# Recognizing a Mixed Surface: A Nanobody on a Gamma-Glutamylcyclotransferase Family Protein

## The surface to be matched

A surface that crowds acids, bases, aromatic rings and small greasy side chains into one patch poses an awkward chemical problem. A binder must place opposite charges with care, yet still bury enough nonpolar surface, and a side chain that suits one target residue may sit badly beside its neighbor. This case concerns such a patch on a gamma-glutamylcyclotransferase family protein from Gloeobacter; the chain shown may be only one domain of it.

Target sequence: MLFFWHAVDYLFVYGTLRRGEGNHPLLTGRTTFAGPASCHGFLYTVEDRYPVLRLDKSGPAVVGELYCPIDAARSQLFANLDRLEGVDEGLYQPEVLEQSSGSWLVYTAGPALVAYCQPENRIVGEDWCRYRIERSRLGQD

The target's helices supply R83, L84, D88, E89, A115 and Y116 to the site. Its strands supply V46, R49 and Y50, and its loops supply E47, G86, G90, L91, A112 and L113. The binder is a nanobody, a single antibody domain that makes contact mainly through three loops, CDR1, CDR2 and CDR3. It is numbered here simply from its first residue.

Starting nanobody: QVQLQESGGGLVQPGGSLRLSCAASGTSYDSFILGWYRQAPGKERELVASILRKGTEHYAESVEGRFTISRDNVKNTLYLQMNSLKPEDTAMYYCRDRETDSWGQGTQVTVSS

Modelled complex:
């Protein structure tokens, strides 16, 4: 079955799929980089394993990247992404943002991870890569 | 490395109950997301329930209200309490540590009159 979010123009990534992050290879050969980008919302750490996003038009800019799916790779790409993001497991959920550039797929907090969207888990500055580097440099466990 | 072993499967009549267990052994048990999955003959493997370390539970719609997932971090054990069993619950049941993608060998549940 094809899902409506598999037809988006762009994939917006803000966490482990960004350049230099552990899951970025999932995009290699299946997308083309379309540039740095942002959306509005709040970013939270999930025990420093990965971030989770809640969209909020009144929130700060969330630092991310845009990728354009290669048409021939679209089916495999989105199957891999939905599996990584645990969509069936309620971890993350797909949302489609309508932007002037086109439709953006964003994976946001699903029912299982929404409990982590609390003030004590907030990543102030909404930049996962900066947060991760700073935590690693300081030796935080 | 973590090794997972399911137990508690068996043959039960419709309306009956079973309790599955999944014991972890090997290195330190520090699973963040644990889950139960099932695969019926000729069907794809599907999620039954998952539980986070903090205790947040998620259930497939087909089992919600009938099954309860729980974890005992002292015993390093994951449980699935299955009540009001139906023939369509017949499947091989697997536990999984999602972060390491580790799977047990499975335990058979058969619901038949």
């Amino acid at each position: 079955m094809l899902f409506f979010w598999h037809a988006v123009d762009y994939l917006f990534v803000y966490g482990t799929l960004r350049r230099g992050e552990g899951n970025h290879p999932l995009l290699t050969g299946r997308t083309t980089f379309a540039g740095p980008a942002s959306c509005h919302g709040f970013l939270y750490t999930v025990e420093d394993r990965y971030p989770v996003l809640r969209l909020d038009k009144s929130g700060p800019a969330v630092v991310g990247e845009l990728y354009c799916p290669i048409d021939a790779a679209r089916s495999q790409l989105f199957a891999n992404l939905d599996r990584l993001e645990g969509v069936d497991e309620g971890l993350y959920q797909p949302e489609v943002l309508e932007q002037s550039s086109g439709s953006w797929l964003v994976y946001t907090a699903g029912p299982a991870l929404v409990a982590y969207c609390q003030p004590e888990n907030r990543i102030v500055g909404e930049d996962w890569c900066r947060y991760r580097i700073e935590r690693s440099r300081l030796g935080q466990d | 490395q973590v090794q997972l072993q399911e137990s508690g499967g068996g043959l039960v009549q419709p309306g009956g109950s079973l309790r599955l267990s999944c014991a972890a052994s090997g290195t330190s048990y520090d699973s963040f997301i644990l889950g139960w999955y099932r695969q019926a003959p000729g069907k794809e493997r599907e999620l039954v329930a998952s539980i986070l370390r903090k205790g947040t539970e998620h259930y497939a719609e087909s089992v919600e209200g009938r099954f309860t997932i729980s974890r005992d971090n002292v015993k390093n054990t994951l449980y699935l309490q299955m009540n009001s069993l139906k023939p369509e619950d017949t499947a091989m049941y697997y536990c999984r540590d999602r972060e390491t993608d580790s799977w047990g060998q499975g335990t058979q549940v058969t619901v038949s009159s």

Every outcome below was judged from modelled complexes and the scores of their interfaces, not from measurement. Each mutant is compared with the parent, meaning the best design up to that point.

## CDR2 beside A112, CDR3 beside R49

The first mutant carried two substitutions, T to V at position 56 in CDR2 and E to P at position 99 in CDR3. In the parent, T56 rested against the target's A112, while E99 formed a salt bridge with R49 and a hydrogen bond with Y50. The pair was predicted to be beneficial, and both changes were carried forward. V56 still rested against A112, but P99 only grazed R49. Valine's nonpolar side chain may suit alanine better than threonine's hydroxyl did, though the two effects cannot be separated, and the lost salt bridge leaves the gain partly unexplained.

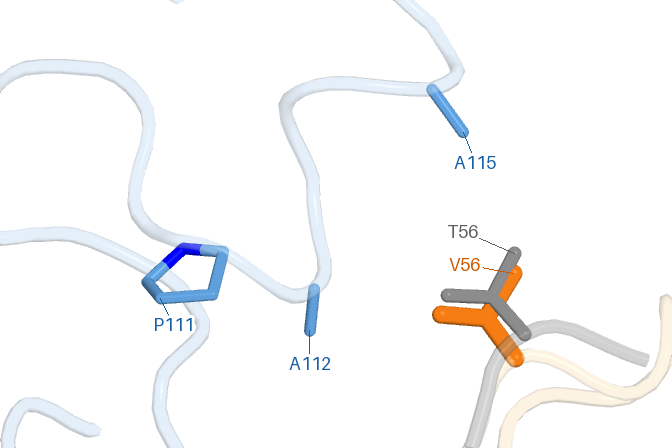
T to V at position 56, with the old side chain in gray, the new one in orange and the target's P111, A112 and A115 in blue. Dashes in these pictures mark polar contacts in a single prediction; the text counts only contacts that most of the models share.

## The CDR3 pair facing E89, L91 and R49

The next mutant combined S to N at position 50 in CDR2 with R to S at position 98 in CDR3. S50 had made only marginal contact with the target's E89. R98 did far more: it hydrogen-bonded to the backbone of R83 and L84, lay against E89 and L91, and formed a salt bridge with E89. Together the substitutions were predicted to be strongly deleterious, so the parent stayed as it was. The model gave no reliable placement, and the new contacts are therefore unknown. A likely factor is that serine, short and uncharged, could not replace arginine's reach or its charge opposite E89.

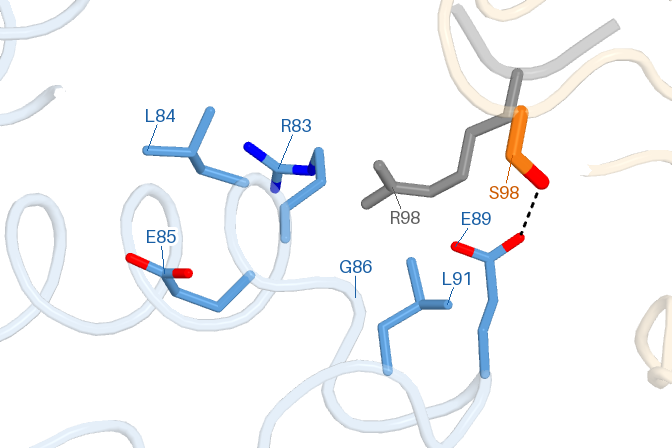
R to S at position 98, near the target's R83, L84, E89 and L91.

Position 98 was then changed from R to F, together with P to D at position 99. The parent's R98 had the contacts just described, and P99 barely met R49. This mutant was predicted to be beneficial and became the new parent. F98 lay against G86, E89 and L91, while D99 formed a salt bridge with R49 and a hydrogen bond with Y50. Elsewhere, the binder's F32 now contacted Y50 and its L47 contacted D88. The probable reason is a better division of labor, with a nonpolar ring beside L91 and a negative charge beside R49, but the shares of the two substitutions remain unknown.

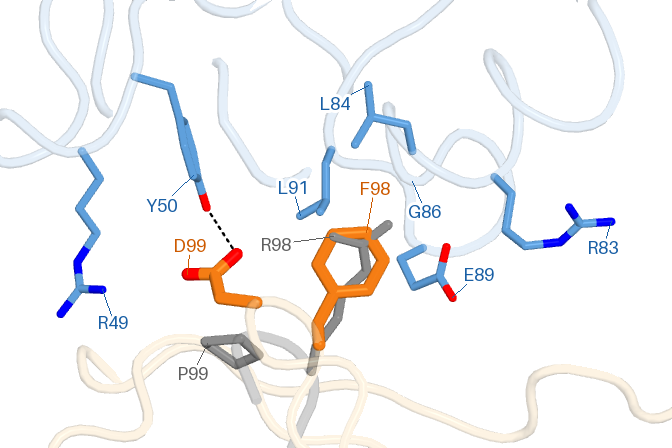
R to F at position 98 and P to D at position 99, facing the target's R49, Y50, G86, E89 and L91.

## The middle of CDR2 and the CDR1 edge

Next came L to P at position 52 in CDR2 with R to T at position 96 in CDR3. L52 lightly touched L91, A112, L113 and Y116 of the target, and R96 held a salt bridge with E89. The prediction was strongly deleterious, and the parent was kept. No dependable arrangement emerged from the model, so the replacements have no contacts to report. Threonine carries no positive charge to pair with E89, which may explain part of the loss; proline's share cannot be told apart.

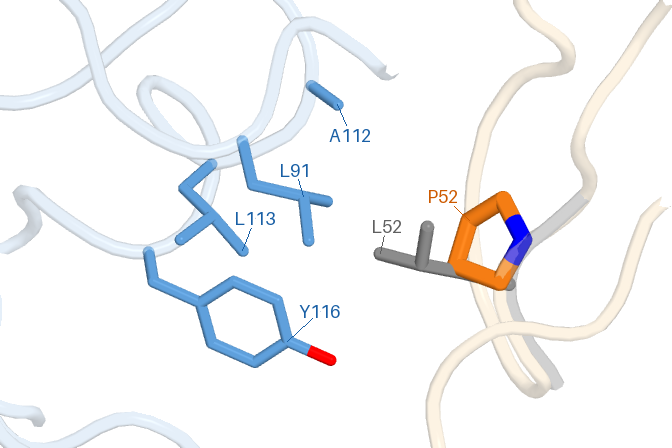
L to P at position 52, laid onto the earlier design's pose, near the target's L91, A112, L113 and Y116.

A broader mutant changed S to I at position 28, S to L at position 31 and F to L at position 32, all in CDR1, along with V to I at position 56 in CDR2. Neither S28 nor S31 had a steady contact with the target. F32 lay against V46, E47, R49, Y50 and Y116, and V56 against A112. The combination was predicted to be beneficial, and all four changes entered the parent. I28 and L31 still lacked steady contacts, L32 kept only R49, and I56 stayed on A112. The backbone of the binder's D30 gained a hydrogen bond to R49. Isoleucine's slightly larger nonpolar side chain may have helped at A112, but the contacts do not show which substitution mattered, least of all at position 32, where contacts were lost.

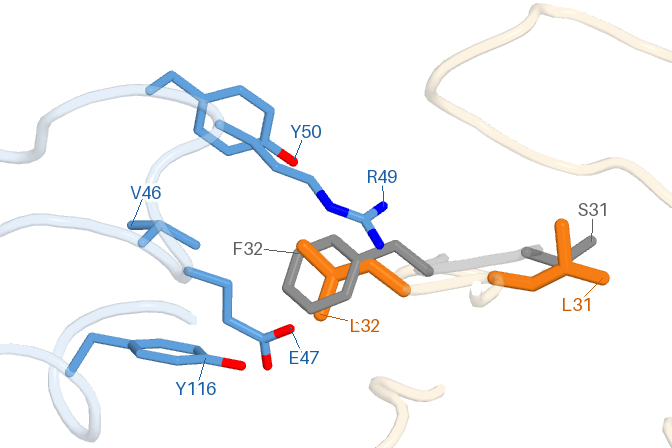
S to L at position 31 and F to L at position 32, near the target's V46, E47, R49, Y50 and Y116.

The following mutant joined D to S at position 30, L to A at position 32, L to F at position 52 and D to Q at position 99. In the parent, D30's backbone hydrogen-bonded to R49, L32 lay against R49, and L52 against A112. D99 paired its charge with R49 while also hydrogen-bonding to Y50 and resting against it. This set was predicted to be strongly deleterious, leaving the parent unchanged. The modelled complex was too uncertain to read for contacts. Glutamine is neutral and could not have kept the salt bridge with R49, a plausible contributor among four simultaneous changes.

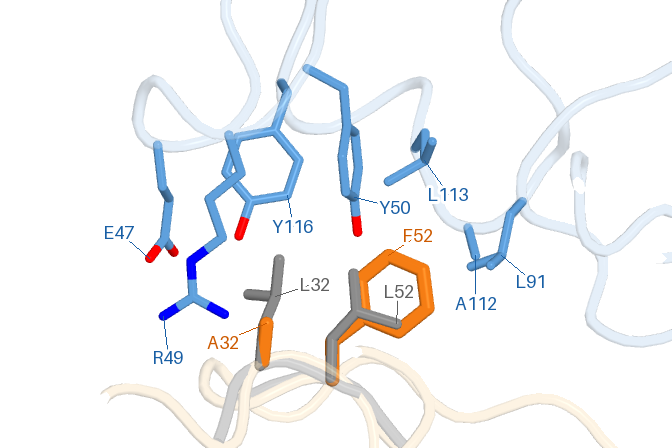
L to A at position 32 and L to F at position 52, laid onto the earlier design's pose, near the target's R49, Y50, A112 and Y116.

## CDR3 opposite E89 and R49

Four substitutions were combined next: I to L at position 28, Y to A at position 29, F to R at position 98 and D to E at position 99. I28 and Y29 had no steady target contacts. F98 rested on G86, E89 and L91, and D99 engaged R49 and Y50 as before. The mutant was predicted to be strongly deleterious, and the parent held its place. Yet R98 formed a salt bridge with E89 and a hydrogen bond to the backbone of R83, and E99 kept both the salt bridge with R49 and the hydrogen bond to Y50. L32 and L52 gained contacts too, while H58 lost its hydrogen bond to the backbone of D88. This tally does not account for so large a drop.

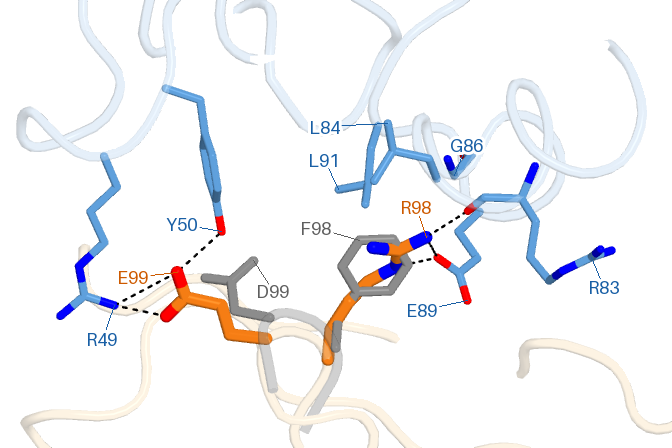
F to R at position 98 and D to E at position 99, facing the target's R49, Y50, R83, E89 and L91.

Another mutant paired I to F at position 56 with D to T at position 99. I56 rested on A112, and D99 held its salt bridge with R49 and its contacts with Y50. Predicted to be strongly deleterious, the pair was not carried forward. The model offered no trustworthy arrangement. Threonine's lack of negative charge beside R49 probably contributed, although the bulkier phenylalanine may have done so as well.

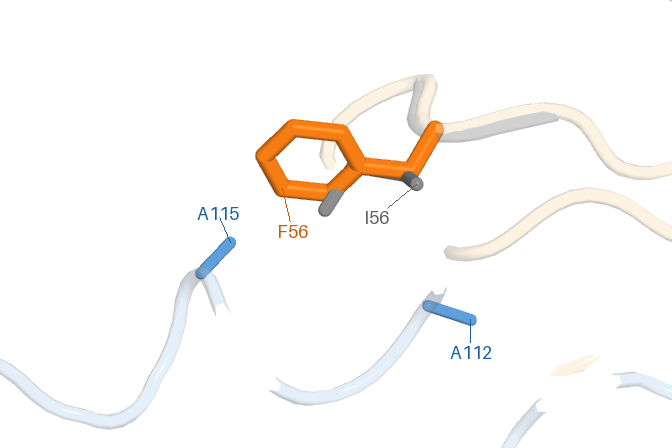
I to F at position 56, laid onto the earlier design's pose, near the target's A112 and A115.

F to R at position 98 and D to E at position 99 were then tested without the two CDR1 changes. The old residues were again F98, on G86, E89 and L91, and D99, bound to R49 and Y50. The outcome was again predicted to be strongly deleterious, and the parent stood. R98 and E99 once more made their polar contacts, and L32 gained E47 and Y50, but L52 and I56 both left A112 and K54 left Y116. Lost nonpolar contact around CDR2 may be part of the cost. The comparison shows that the CDR3 pair alone sufficed for a large predicted drop.

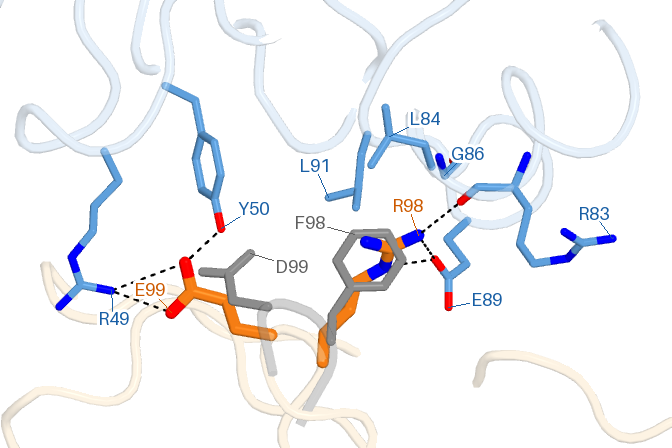
F to R at position 98 and D to E at position 99, without other changes, near the target's R49, Y50, R83, E89 and L91.

## CDR1 and the E47 to R49 edge

Two CDR1 residues changed next, D to E at position 30 and L to Y at position 32. D30 contributed its backbone hydrogen bond to R49, and L32 lay against the same arginine. The mutant was predicted to be strongly deleterious, so neither change was kept. Its placement on the target could not be modelled reliably. Tyrosine is larger and more polar than leucine, which may have disturbed this edge, but the glutamate cannot be excluded as a cause.

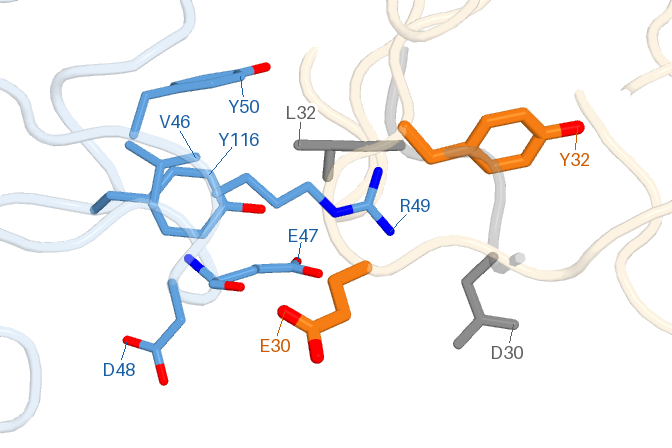
D to E at position 30 and L to Y at position 32, laid onto the earlier design's pose, near the target's E47, R49, Y50 and Y116.

L to V at position 32 was then combined with R to L at position 53 in CDR2. L32 lay against R49; R53 formed a salt bridge with E47, although it also sat near the like-charged R49. This mutant, too, was predicted to be strongly deleterious and was set aside. With no reliable pose, the new contacts remain unknown. Leucine could not have paired with E47's charge, a likely but unisolated part of the loss.

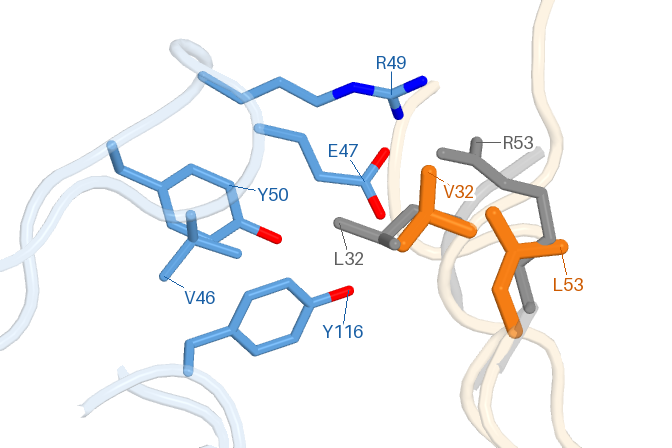
L to V at position 32 and R to L at position 53, laid onto the earlier design's pose, near the target's E47, R49 and Y50.

## Around E89 and L91

The next mutant carried H to N at position 58 in CDR2 and F to K at position 98 in CDR3. H58 hydrogen-bonded to the backbone of D88 and lay against E89 and G90, while F98 covered G86, E89 and L91. The result was predicted to be strongly deleterious, and the parent remained in place. N58 bonded instead to the backbone of E89 and lost its packing. K98 hydrogen-bonded to the backbone of R83 and L84 and still met E89 and L91, and L32 gained Y50. Exchanging an aromatic ring for a charged chain may have weakened the nonpolar fit.

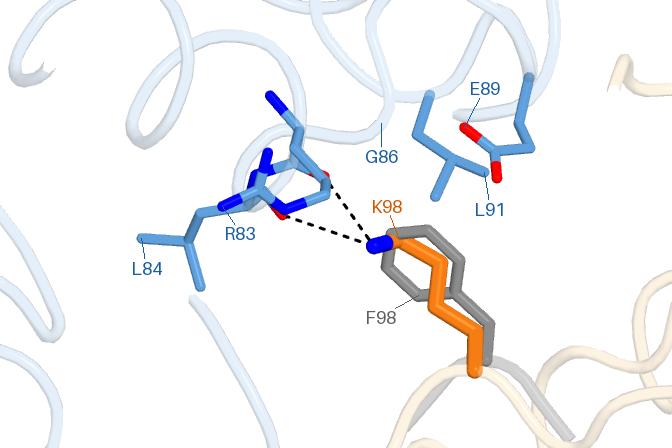
F to K at position 98, near the target's R83, L84, G86, E89 and L91.

I to V at position 33 in CDR1 was paired with F to R at position 98. I33 rested on L91, close to where F98 contacted the same leucine, G86 and E89. The pair was predicted to be strongly deleterious and went no further. V33 stayed on L91, and R98 gained a salt bridge with E89 and hydrogen bonds to the backbone of R83 and L84. However, D99 lost its contacts with Y50, and H58 lost its hydrogen bond to D88. Those losses may have outweighed the new polar contacts.

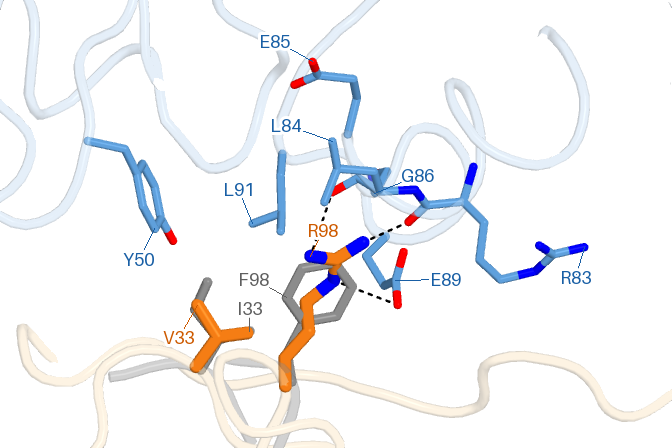
I to V at position 33 and F to R at position 98, near the target's Y50, R83, E89 and L91.

Y to S at position 29 accompanied F to R at position 98 in another mutant. Y29 had no steady target contact, and F98 had its usual three. Here as well the prediction was strongly deleterious, and the parent was retained. S29 remained without contact, while R98 made the same salt bridge and backbone hydrogen bonds. L32 gained E47 and Y50, but I56 left A112 and H58 lost its bond to D88. Arginine's charge, in place of a nonpolar ring, is the likelier source of trouble, though Y29 might have mattered indirectly.

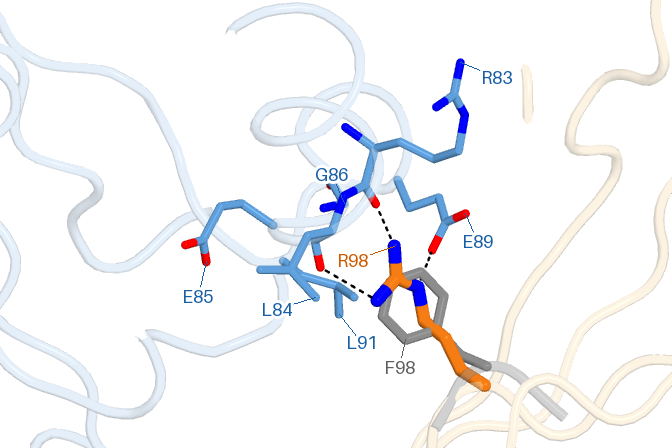
F to R at position 98, near the target's R83, L84, E89 and L91.

Two aromatic residues came in together: I to F at position 33 and D to W at position 99. I33 had rested on L91, and D99 had bound R49 and Y50. The mutant was predicted to be strongly deleterious, and the parent was unaltered. F33 touched both E89 and L91, and W99 still lay against R49 and Y50, but D30's backbone bond to R49 and I56's contact with A112 disappeared. Tryptophan's missing negative charge beside R49 offers a reasonable partial explanation.

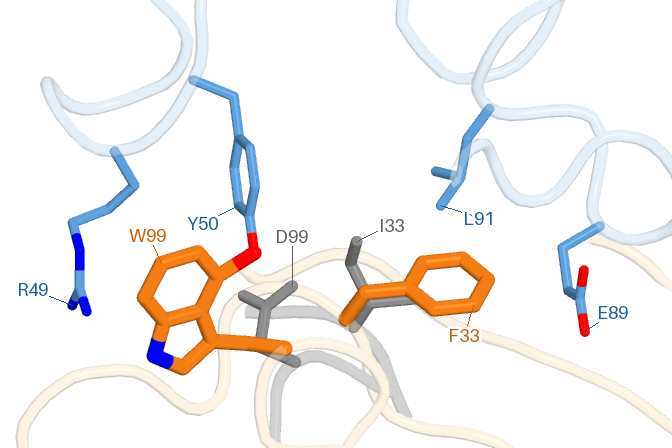
I to F at position 33 and D to W at position 99, near the target's R49, Y50, E89 and L91.

I to V at position 33 was also combined with D to E at position 99. The parent's I33 met L91, and its D99 held R49 and Y50. Predicted to be strongly deleterious, this pair left the parent in force. The whole binder shifted on the target, and neither V33 nor E99 kept a steady contact. Both changes are chemically mild, so the contacts do not reveal why the arrangement moved.

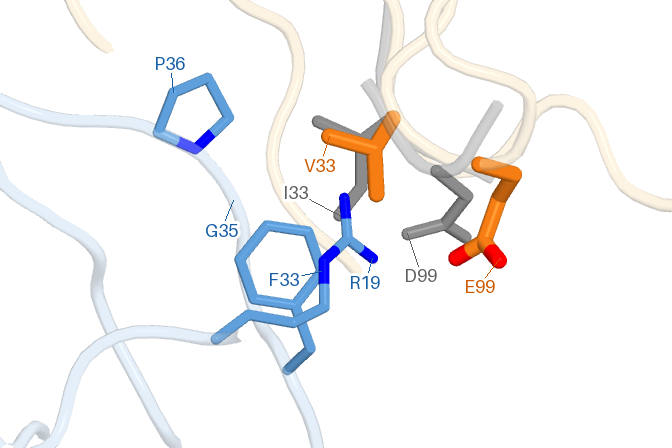
I to V at position 33 and D to E at position 99, with the old binder laid onto the new pose, near the target's R19, F33, G35 and P36.

In CDR3, R to K at position 96 was joined with F to N at position 98. R96 formed a salt bridge with E89, and F98 lay against G86, E89 and L91. The double mutant was predicted to be strongly deleterious and was not adopted. The model again failed to settle on a credible arrangement. Asparagine is polar and lacks phenylalanine's nonpolar ring, a probable handicap beside L91, while lysine's contribution stays unresolved.

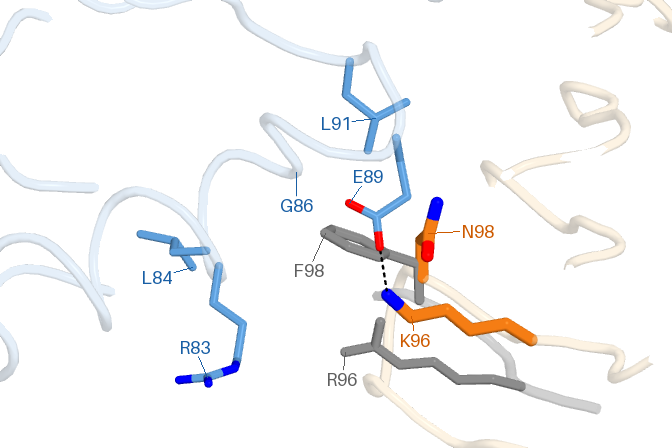
R to K at position 96 and F to N at position 98, near the target's R83, L84, G86, E89 and L91.

## The resulting interface

The best design overall was therefore the parent established by the four-change CDR1 and CDR2 mutant. Relative to the starting nanobody, it carries I28, L31, L32, I56, F98 and D99, and together these were predicted to be strongly beneficial.

Final nanobody: QVQLQESGGGLVQPGGSLRLSCAASGTIYDLLILGWYRQAPGKERELVASILRKGIEHYAESVEGRFTISRDNVKNTLYLQMNSLKPEDTAMYYCRDFDTDSWGQGTQVTVSS

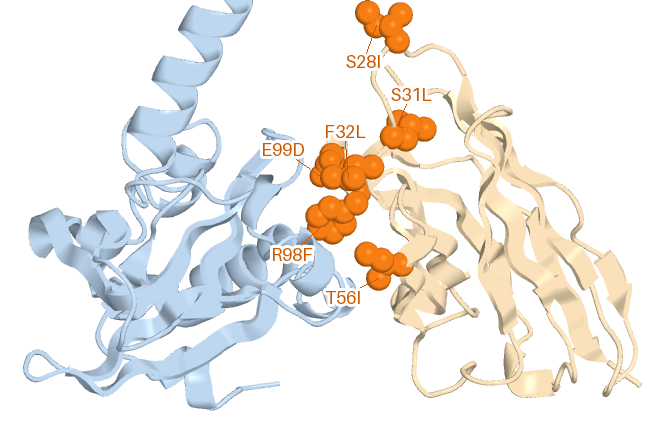
The whole final complex, with the target in pale blue, the binder in pale orange and the side chains that differ from the start as orange spheres.

## What this target wants from a binder

The predictions favor a nonpolar aromatic side chain at binder position 98, facing G86, E89 and L91. Phenylalanine arrived in a beneficial pair, whereas every mutant that replaced it with arginine, lysine or asparagine fared far worse. Arginine's salt bridge with E89 did not rescue those designs, so a longer list of polar contacts is no guarantee. Each also carried another change, which leaves some doubt.

At position 99, aspartate is favored beside R49 and Y50. Glutamine, threonine, tryptophan and even glutamate appeared only in poor combinations. Charge alone is not the whole story, since glutamate could keep the salt bridge, and an early change from glutamate to proline was part of a beneficial pair.

Position 56 seems to want a mid-sized aliphatic side chain against A112: valine and then isoleucine came with gains, phenylalanine with a loss. Leucine at 32 and 52 and isoleucine at 33 are best retained, as every replacement tried from the later parents coincided with a large predicted drop. Arginine at 96 and 53 supplies positive charge to E89 and E47, and histidine at 58 reaches D88 and E89; changes there also accompanied losses, though never in isolation. D30 holds R49 through its backbone, so its side chain's role is unclear.

The predictions therefore favor keeping the acid at R49, the bases at E89 and E47, and the nonpolar contacts at L91 and A112 together, and avoiding trades of one for another.